# Antibody loops at the surface of phosphoenolpyruvate–glycerone phosphotransferase

Target, phosphoenolpyruvate–glycerone phosphotransferase from Bacillales: MTQKVGIIIVSHSFQIGEGVKVLIDQVIEDVPISLACGTEDNDIGTSIEKIQGAIEQVASDSGAIIFYDLGSAKMNAEMAIELLESSSIRIAEEIPVVEGSYIAAVESNLGKSLEEIMSSLEKIKINM

Starting antibody Fv, numbered sequentially along each chain: VH: QVQLVESGGGVVQPGRSLRLSCAASGFTVSSYLMHWVRQAPGKGLEWVALILGKGGHIYYADSVKGRFTISRDNSKNTVYLQVNTLRAEDTALYYCARQLEPVPKNDNFDLAYWGQGTLVTVSS VL: QSVLTQPPSVSAAPGQMVTISCSGSSSNSGFGGVSWYQHLPGTAPKLLIYDNNKRPSGIPDRFSGSKSGTSVTLGITGLQTGDEADYYCGTGDLVNVSLVFGGGTKLTVL

This is the structural model for those sequences.
């Protein structure tokens, strides 16, 4: 069975990540999802090591998408991707983490490809 | 051991360009976040740009976006800052700096090693 | 833009102690540790403190850092004339990827 496109939630807050996951769990069955939220000590912030682990949890030839809350999480996700030398992980740049991950989860559950999902996400980009 | 040597500064007219270089030794430049920081006469430190390690993702301060380009040549272990469309307010001593650790813990930006700087003077 | 506020100057006699404050615009929203830099005239800046209170190798323990709520403090005890310099705090910006420095504090040792 081909693994579906994975969803990775990167947030400065553990509580934000858990809340988003609970929402998404209402609409998925076999969609891989992982969280990288908070610092190593679960304080406010992000951890490159947690992001590396979250990527590894959902890694497949089908790819995965990282959603993030604030700009420093994007940079740390970029570094984590670099360290893993991964080419199948995309970052949902300028896309709201809740709406974006929900849409991506629904579409991944339907078996859509990484590129199809990324195309859908373009329609909800935020202007910052 | 760790050493950063900036060069390429000079006196130029507004609207002109320079390429600043930062030659690194004692470490592999692509293994660390590398930064440019400047200090205008009589002013404090101002962060300018960074380039991420292996993948080379780049971030700029708003004051230089669209005019400055950071780049790296791994074969020469050198970081560059192309400074275009120079303005009087770009007059500054430009430092190259290296992050403390190759993989920063959490969201830390800690600039442990600095060069002595190269002076850019923009004068009519 | 994010702003880190430092006093413009402080002074004390040799052998005394001084503190330099650094405060941001938001109390618990600072991410990443605060770092402190010493900038002696005619030299490159030098990292004194990182992650709020940690010293790099070679920095004497008379330099200390602490964080309480929105306020971050550099402490220097046993002041020496060679400590006369500009001191900057720095931290990462949560919203934009950037390093923000305070305006700097000039320490005069009288």

All structures and binding outcomes here were computed rather than measured.

## Heavy CDR3 at target Thr46 and Asn76

The first variant was heavy Asp107Gly, which removed an aspartate that hydrogen-bonded to target Thr46 and Asn76. Predicted affinity was essentially unchanged from the parent, the best design so far. Glycine only grazed target Ile48, Met75 and Asn76. The lost bonds may have barely repaid the cost of stripping water from a carboxylate.

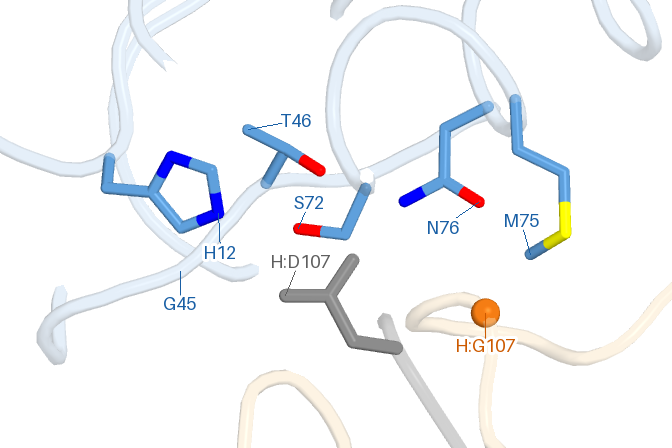
Heavy Asp107Gly near target Thr46 and Asn76, with the old side chain gray, the new one orange and target residues blue. Each close-up shows one of several predicted models, with close polar atoms joined by dashes; the text follows the consensus of the predictions, so the two can differ.

Heavy Asp107Thr replaced the same aspartate, alongside light Asp93Ser at a position with no steady target contact. Again predicted affinity held level, and the parent stayed. Threonine kept a bond to target Asn76 and packed against Ser72 and Met75, while the serine brushed Ser72. Heavy position 107 apparently did not need a charge.

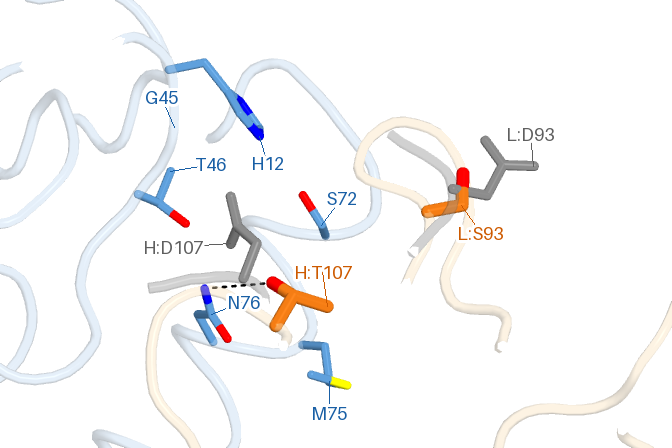
Heavy Asp107Thr and light Asp93Ser, with target Thr46, Ser72, Met75 and Asn76.

## The target helix from Met75 to Leu83

Heavy His57Asn and Tyr59Trp changed neighboring CDR2 residues. Both had touched target Glu78, the histidine by packing and the tyrosine by a hydrogen bond, and the tyrosine also lay against target Met75. Predicted affinity fell sharply, and the pair was dropped. No reliable pose emerged, so the loss could not be traced to either mutation.

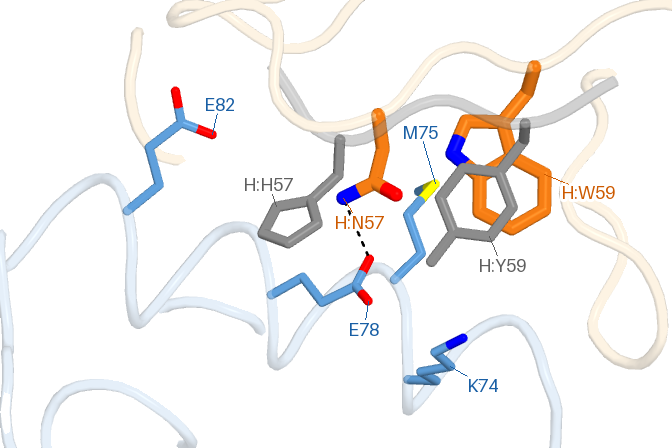
Heavy His57Asn and Tyr59Trp near target Met75, Glu78 and Glu82.

Next came heavy Leu33Ala and Val103Ile. The leucine had rested on target Met79, and the valine on target Ile48 and Leu83. By the model, this variant was less likely to bind, and it was set aside. Its pose was uncertain, though shrinking the leucine could have left a gap over the methionine.

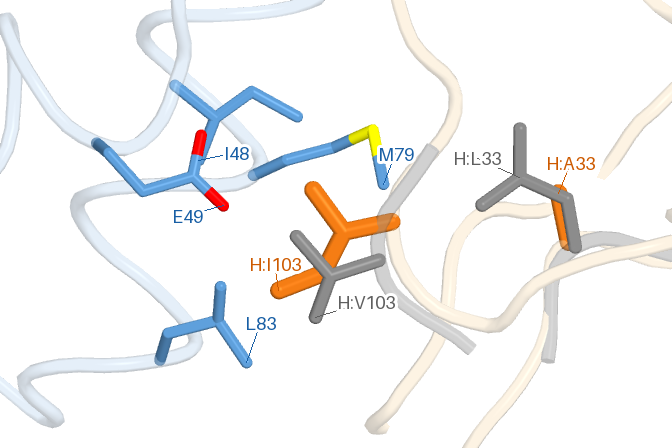
Heavy Leu33Ala and Val103Ile, with target Ile48, Met79 and Leu83.

## Target Glu82 and the stretch from Leu70 to Ser72

Heavy Gly55Arg was paired with light Leu94Ile. The glycine's backbone had bonded to target Glu82, and the leucine had packed against target His12. Predicted affinity rose, making this the new parent.

Arginine kept the backbone bond, packed against target Glu82, formed a salt bridge with it and bonded to the backbone of Ser86. Heavy His57 also gained a bond to that glutamate. Isoleucine added packing on target Leu70 and Ser72, plus backbone-to-backbone bonds with Gly71 and Ser72. A positive charge suits an acidic helix, and a β-branched residue may steady an extended backbone, so either mutation could have contributed.

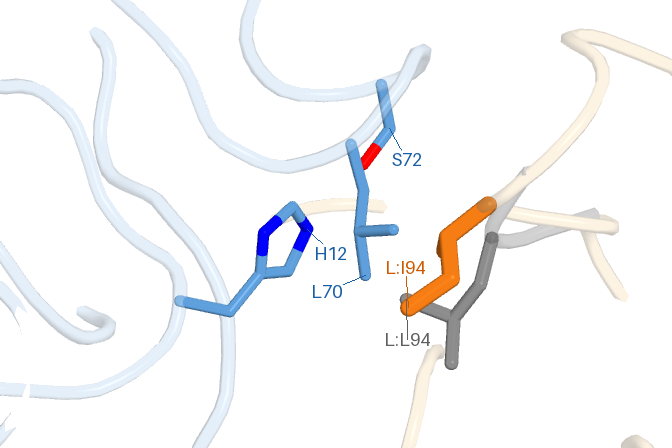
Light Leu94Ile beside target His12, Leu70 and Ser72.

The following variant combined heavy Tyr59His, at the contact with target Met75 and Glu78, and light Ile94Asn, at the newly formed contacts. The pair was expected to reduce affinity and was not kept. Histidine barely reached target Lys74 and Glu78, while asparagine retained only the backbone bond to Gly71. Both sites lost packing, which probably outweighed new contacts from heavy Asp107 and light Phe31.

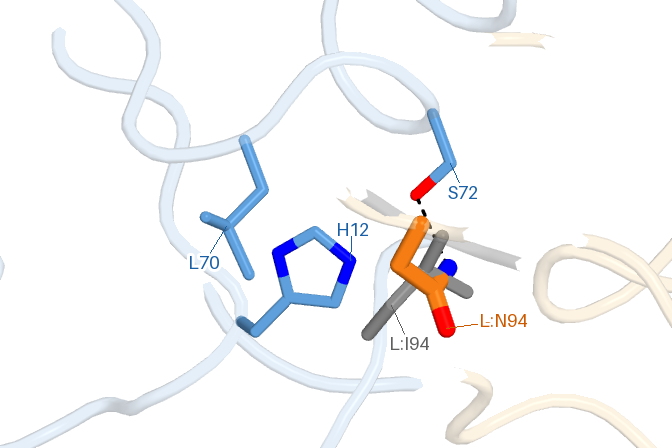
Light Ile94Asn beside target His12, Leu70 and Ser72.

Heavy Gly53Ser altered a residue that just touched target Glu82. With it came heavy Asn106Ser, where asparagine had packed on target Thr39 and bonded to the backbone of Glu40. Predicted affinity decreased, so the parent stood. Heavy Ser53 bonded to target Glu82, but heavy His57 lost its own bond there, suggesting a mere exchange. Heavy Ser106 seemed too short to reach the asparagine's former partners.

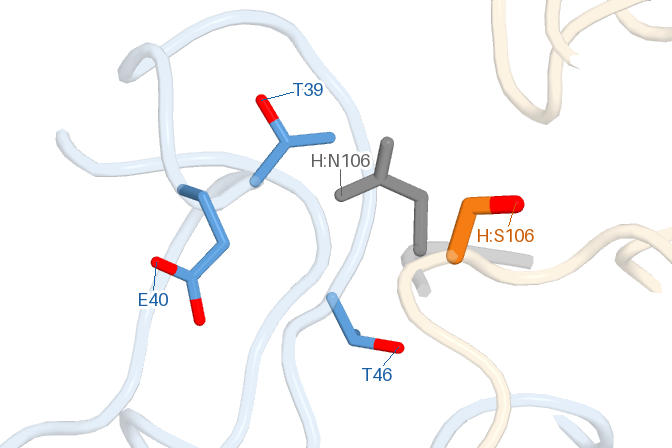
Heavy Asn106Ser with target Thr39, Glu40 and Thr46.

## The CDR3 loops and their surroundings

Heavy Phe109Leu, tested alone, replaced a ring that packed against target Met75. Predicted affinity increased, and the mutation was carried forward. Leucine touched the methionine only lightly, so added contact did not explain the gain. A smaller side chain may have let the surrounding loops settle more comfortably.

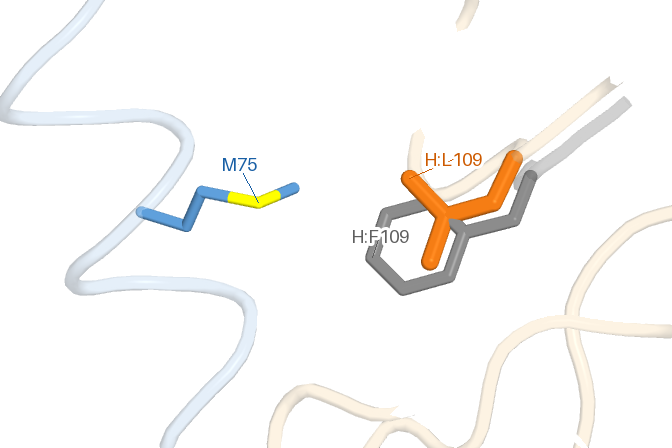
Heavy Phe109Leu beside target Met75.

Light Gly92Ala and Leu99Ile changed two CDR3 residues with no steady target contact. Together they were expected to enhance affinity, and both joined the parent. Neither new residue engaged the target. However, heavy Leu109 now packed on target Met75, heavy His57 packed on Glu82, and heavy Asp107 traded its bond to Asn76 for one to His12. The effect was presumably indirect, perhaps through loop shape.

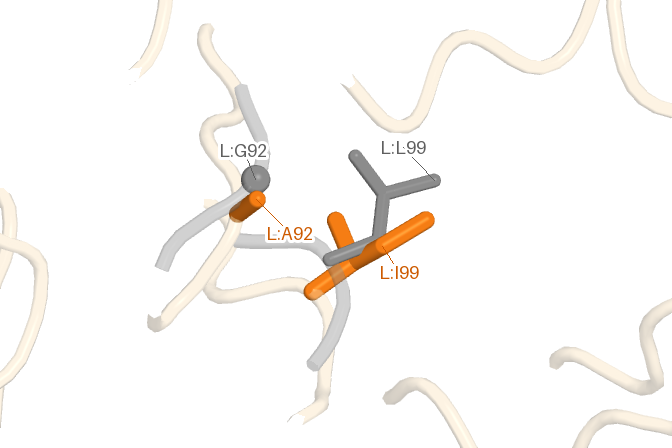
Light Gly92Ala and Leu99Ile, with no target residue close enough to be drawn.

Heavy Glu101Gly removed a side chain with no stable target partner, while heavy Val103Ile enlarged the residue against target Ile48 and Leu83. Predicted affinity hardly moved, and neither was retained. Isoleucine kept the valine's partners, glycine made no steady contact, and heavy Pro104 gained packing on target Ile48. The hydrophobic patch seemed to accept either branched side chain.

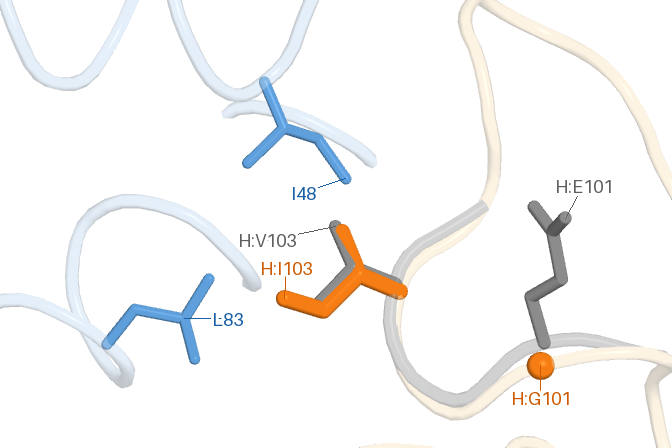
Heavy Glu101Gly and Val103Ile near target Ile48 and Leu83.

Heavy Val103Glu put a charge on that same patch. It came with light Ile94Asn, where isoleucine packed on target Leu70 and Ser72 and paired with the backbone of Gly71 and Ser72. This variant was less likely to bind, by the model, and was discarded. Glutamate lost the target Ile48 contact and sat near Glu49, which probably repelled it. Asparagine kept the backbone bonds but lost target Leu70, so both mutations were plausible causes.

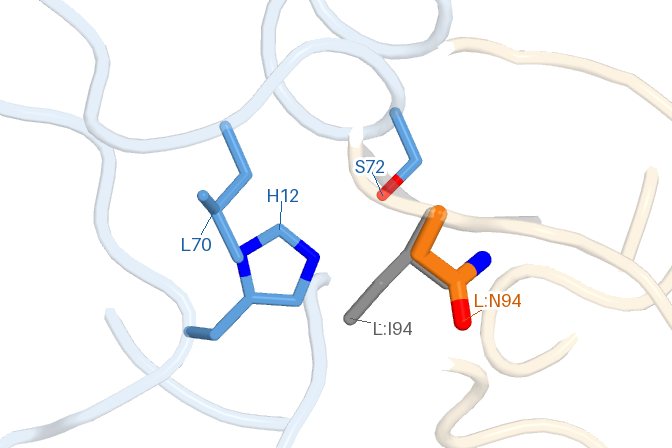
Light Ile94Asn with target His12, Leu70 and Ser72.

## Heavy-chain contacts along the target helix

Heavy Leu33Met replaced a residue that by now only skimmed target Met75 and Met79. Its companion, heavy Lys54Tyr, replaced one whose backbone bonded to target Glu82. Predicted affinity fell, leaving the parent in place. Methionine packed on target Met75 and tyrosine on Glu82, but heavy positions 54, 55 and 57 all lost hydrogen bonds to that glutamate. The new packing was apparently a poor trade for this network.

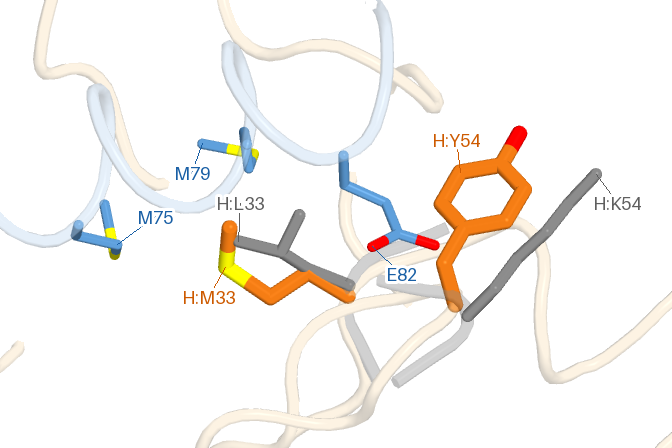
Heavy Leu33Met and Lys54Tyr with target Met75, Met79 and Glu82.

Heavy His57Asp changed a residue that packed on target Glu78 and Glu82 and bonded to the latter, while heavy Leu109Phe restored the ring at target Met75. The combination was expected to hurt badly and was rejected. Aspartate lost the target Glu82 contacts and lay close to Glu78, where like charges probably clashed. Phenylalanine still packed on the methionine but undid an earlier predicted gain, so it likely shared the blame.

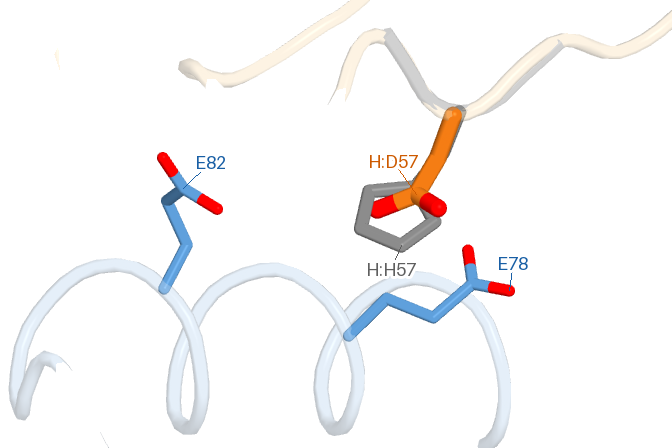
Heavy His57Asp near target Glu78 and Glu82.

Heavy Val103Ile was then tested alone at the contact with target Ile48 and Leu83. Predicted affinity stayed about the same, and valine remained. Isoleucine packed on the same two residues. This pointed to heavy Leu33Ala as the likelier cause of the earlier loss when the two were paired, although the parent had since changed.

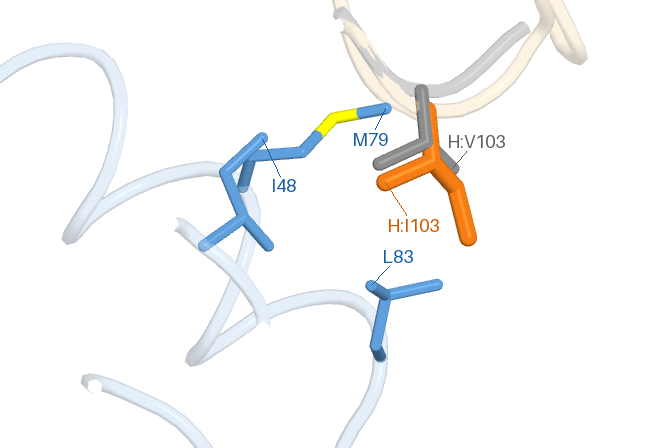
Heavy Val103Ile with target Ile48, Met79 and Leu83.

Heavy Tyr59Leu removed the ring on target Met75 and the hydroxyl available to Glu78. It was combined with light Ile94Asn, at the contact with target Leu70 through Ser72. Predicted affinity decreased steeply, and the parent was kept. The model found no dependable pose. Other variants with light Asn94 had lost less, hinting that the tyrosine mattered, though neither mutation was tested alone.

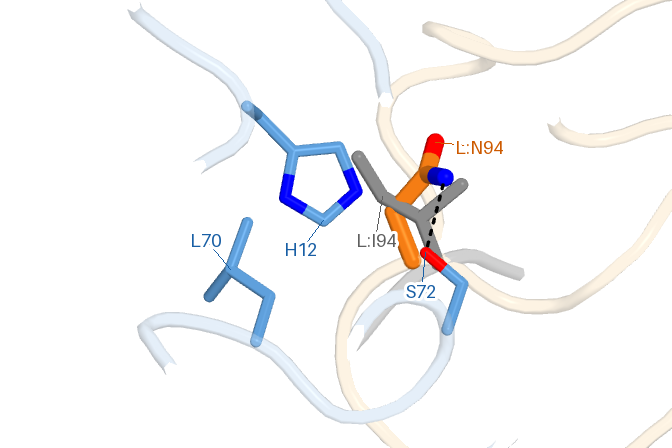
Light Ile94Asn near target His12, Leu70 and Ser72.

## The whole interface

The best design carried heavy Gly55Arg and Phe109Leu with light Gly92Ala, Leu94Ile and Leu99Ile. Its predicted affinity was far higher than at the start, and its interface was modelled with confidence. The salt bridge from heavy Arg55 was no longer seen, though its packing and backbone bond to target Glu82 persisted.

Final sequence: VH: QVQLVESGGGVVQPGRSLRLSCAASGFTVSSYLMHWVRQAPGKGLEWVALILGKRGHIYYADSVKGRFTISRDNSKNTVYLQVNTLRAEDTALYYCARQLEPVPKNDNLDLAYWGQGTLVTVSS VL: QSVLTQPPSVSAAPGQMVTISCSGSSSNSGFGGVSWYQHLPGTAPKLLIYDNNKRPSGIPDRFSGSKSGTSVTLGITGLQTGDEADYYCGTADIVNVSIVFGGGTKLTVL

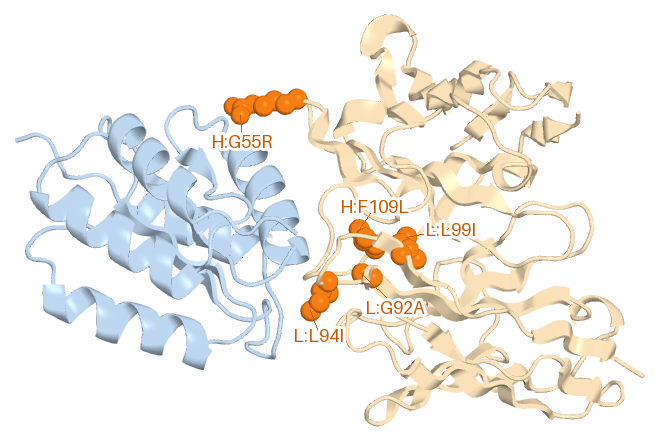
The final complex, with the target pale blue, the binder pale orange and side chains that differ from the start as orange spheres.

The predictions favored hydrogen-bond donors facing the target's acidic Glu78 and Glu82, supplied by heavy His57, Tyr59 and the backbones of Lys54 and Arg55. They favored hydrophobic cover for target Met75, from heavy Leu52, Tyr59, Leu109 and light Val97, with leucine preferred to phenylalanine at heavy 109. Valine or isoleucine at heavy 103 suited target Ile48 and Leu83. Light Ile94 covered target Leu70 and, with light Val95, paired with the target backbone at Gly71 and Ser72. Heavy Asn106 reached target Thr39 and Glu40, whereas heavy 107 tolerated substitution despite its many bonds.

The changes to avoid, inferred mostly from paired mutations, were acidic residues at heavy 57 or 103, replacement of heavy Tyr59, shorter side chains at heavy 33 or 106, asparagine at light 94, and anything that disrupted the bonds around target Glu82.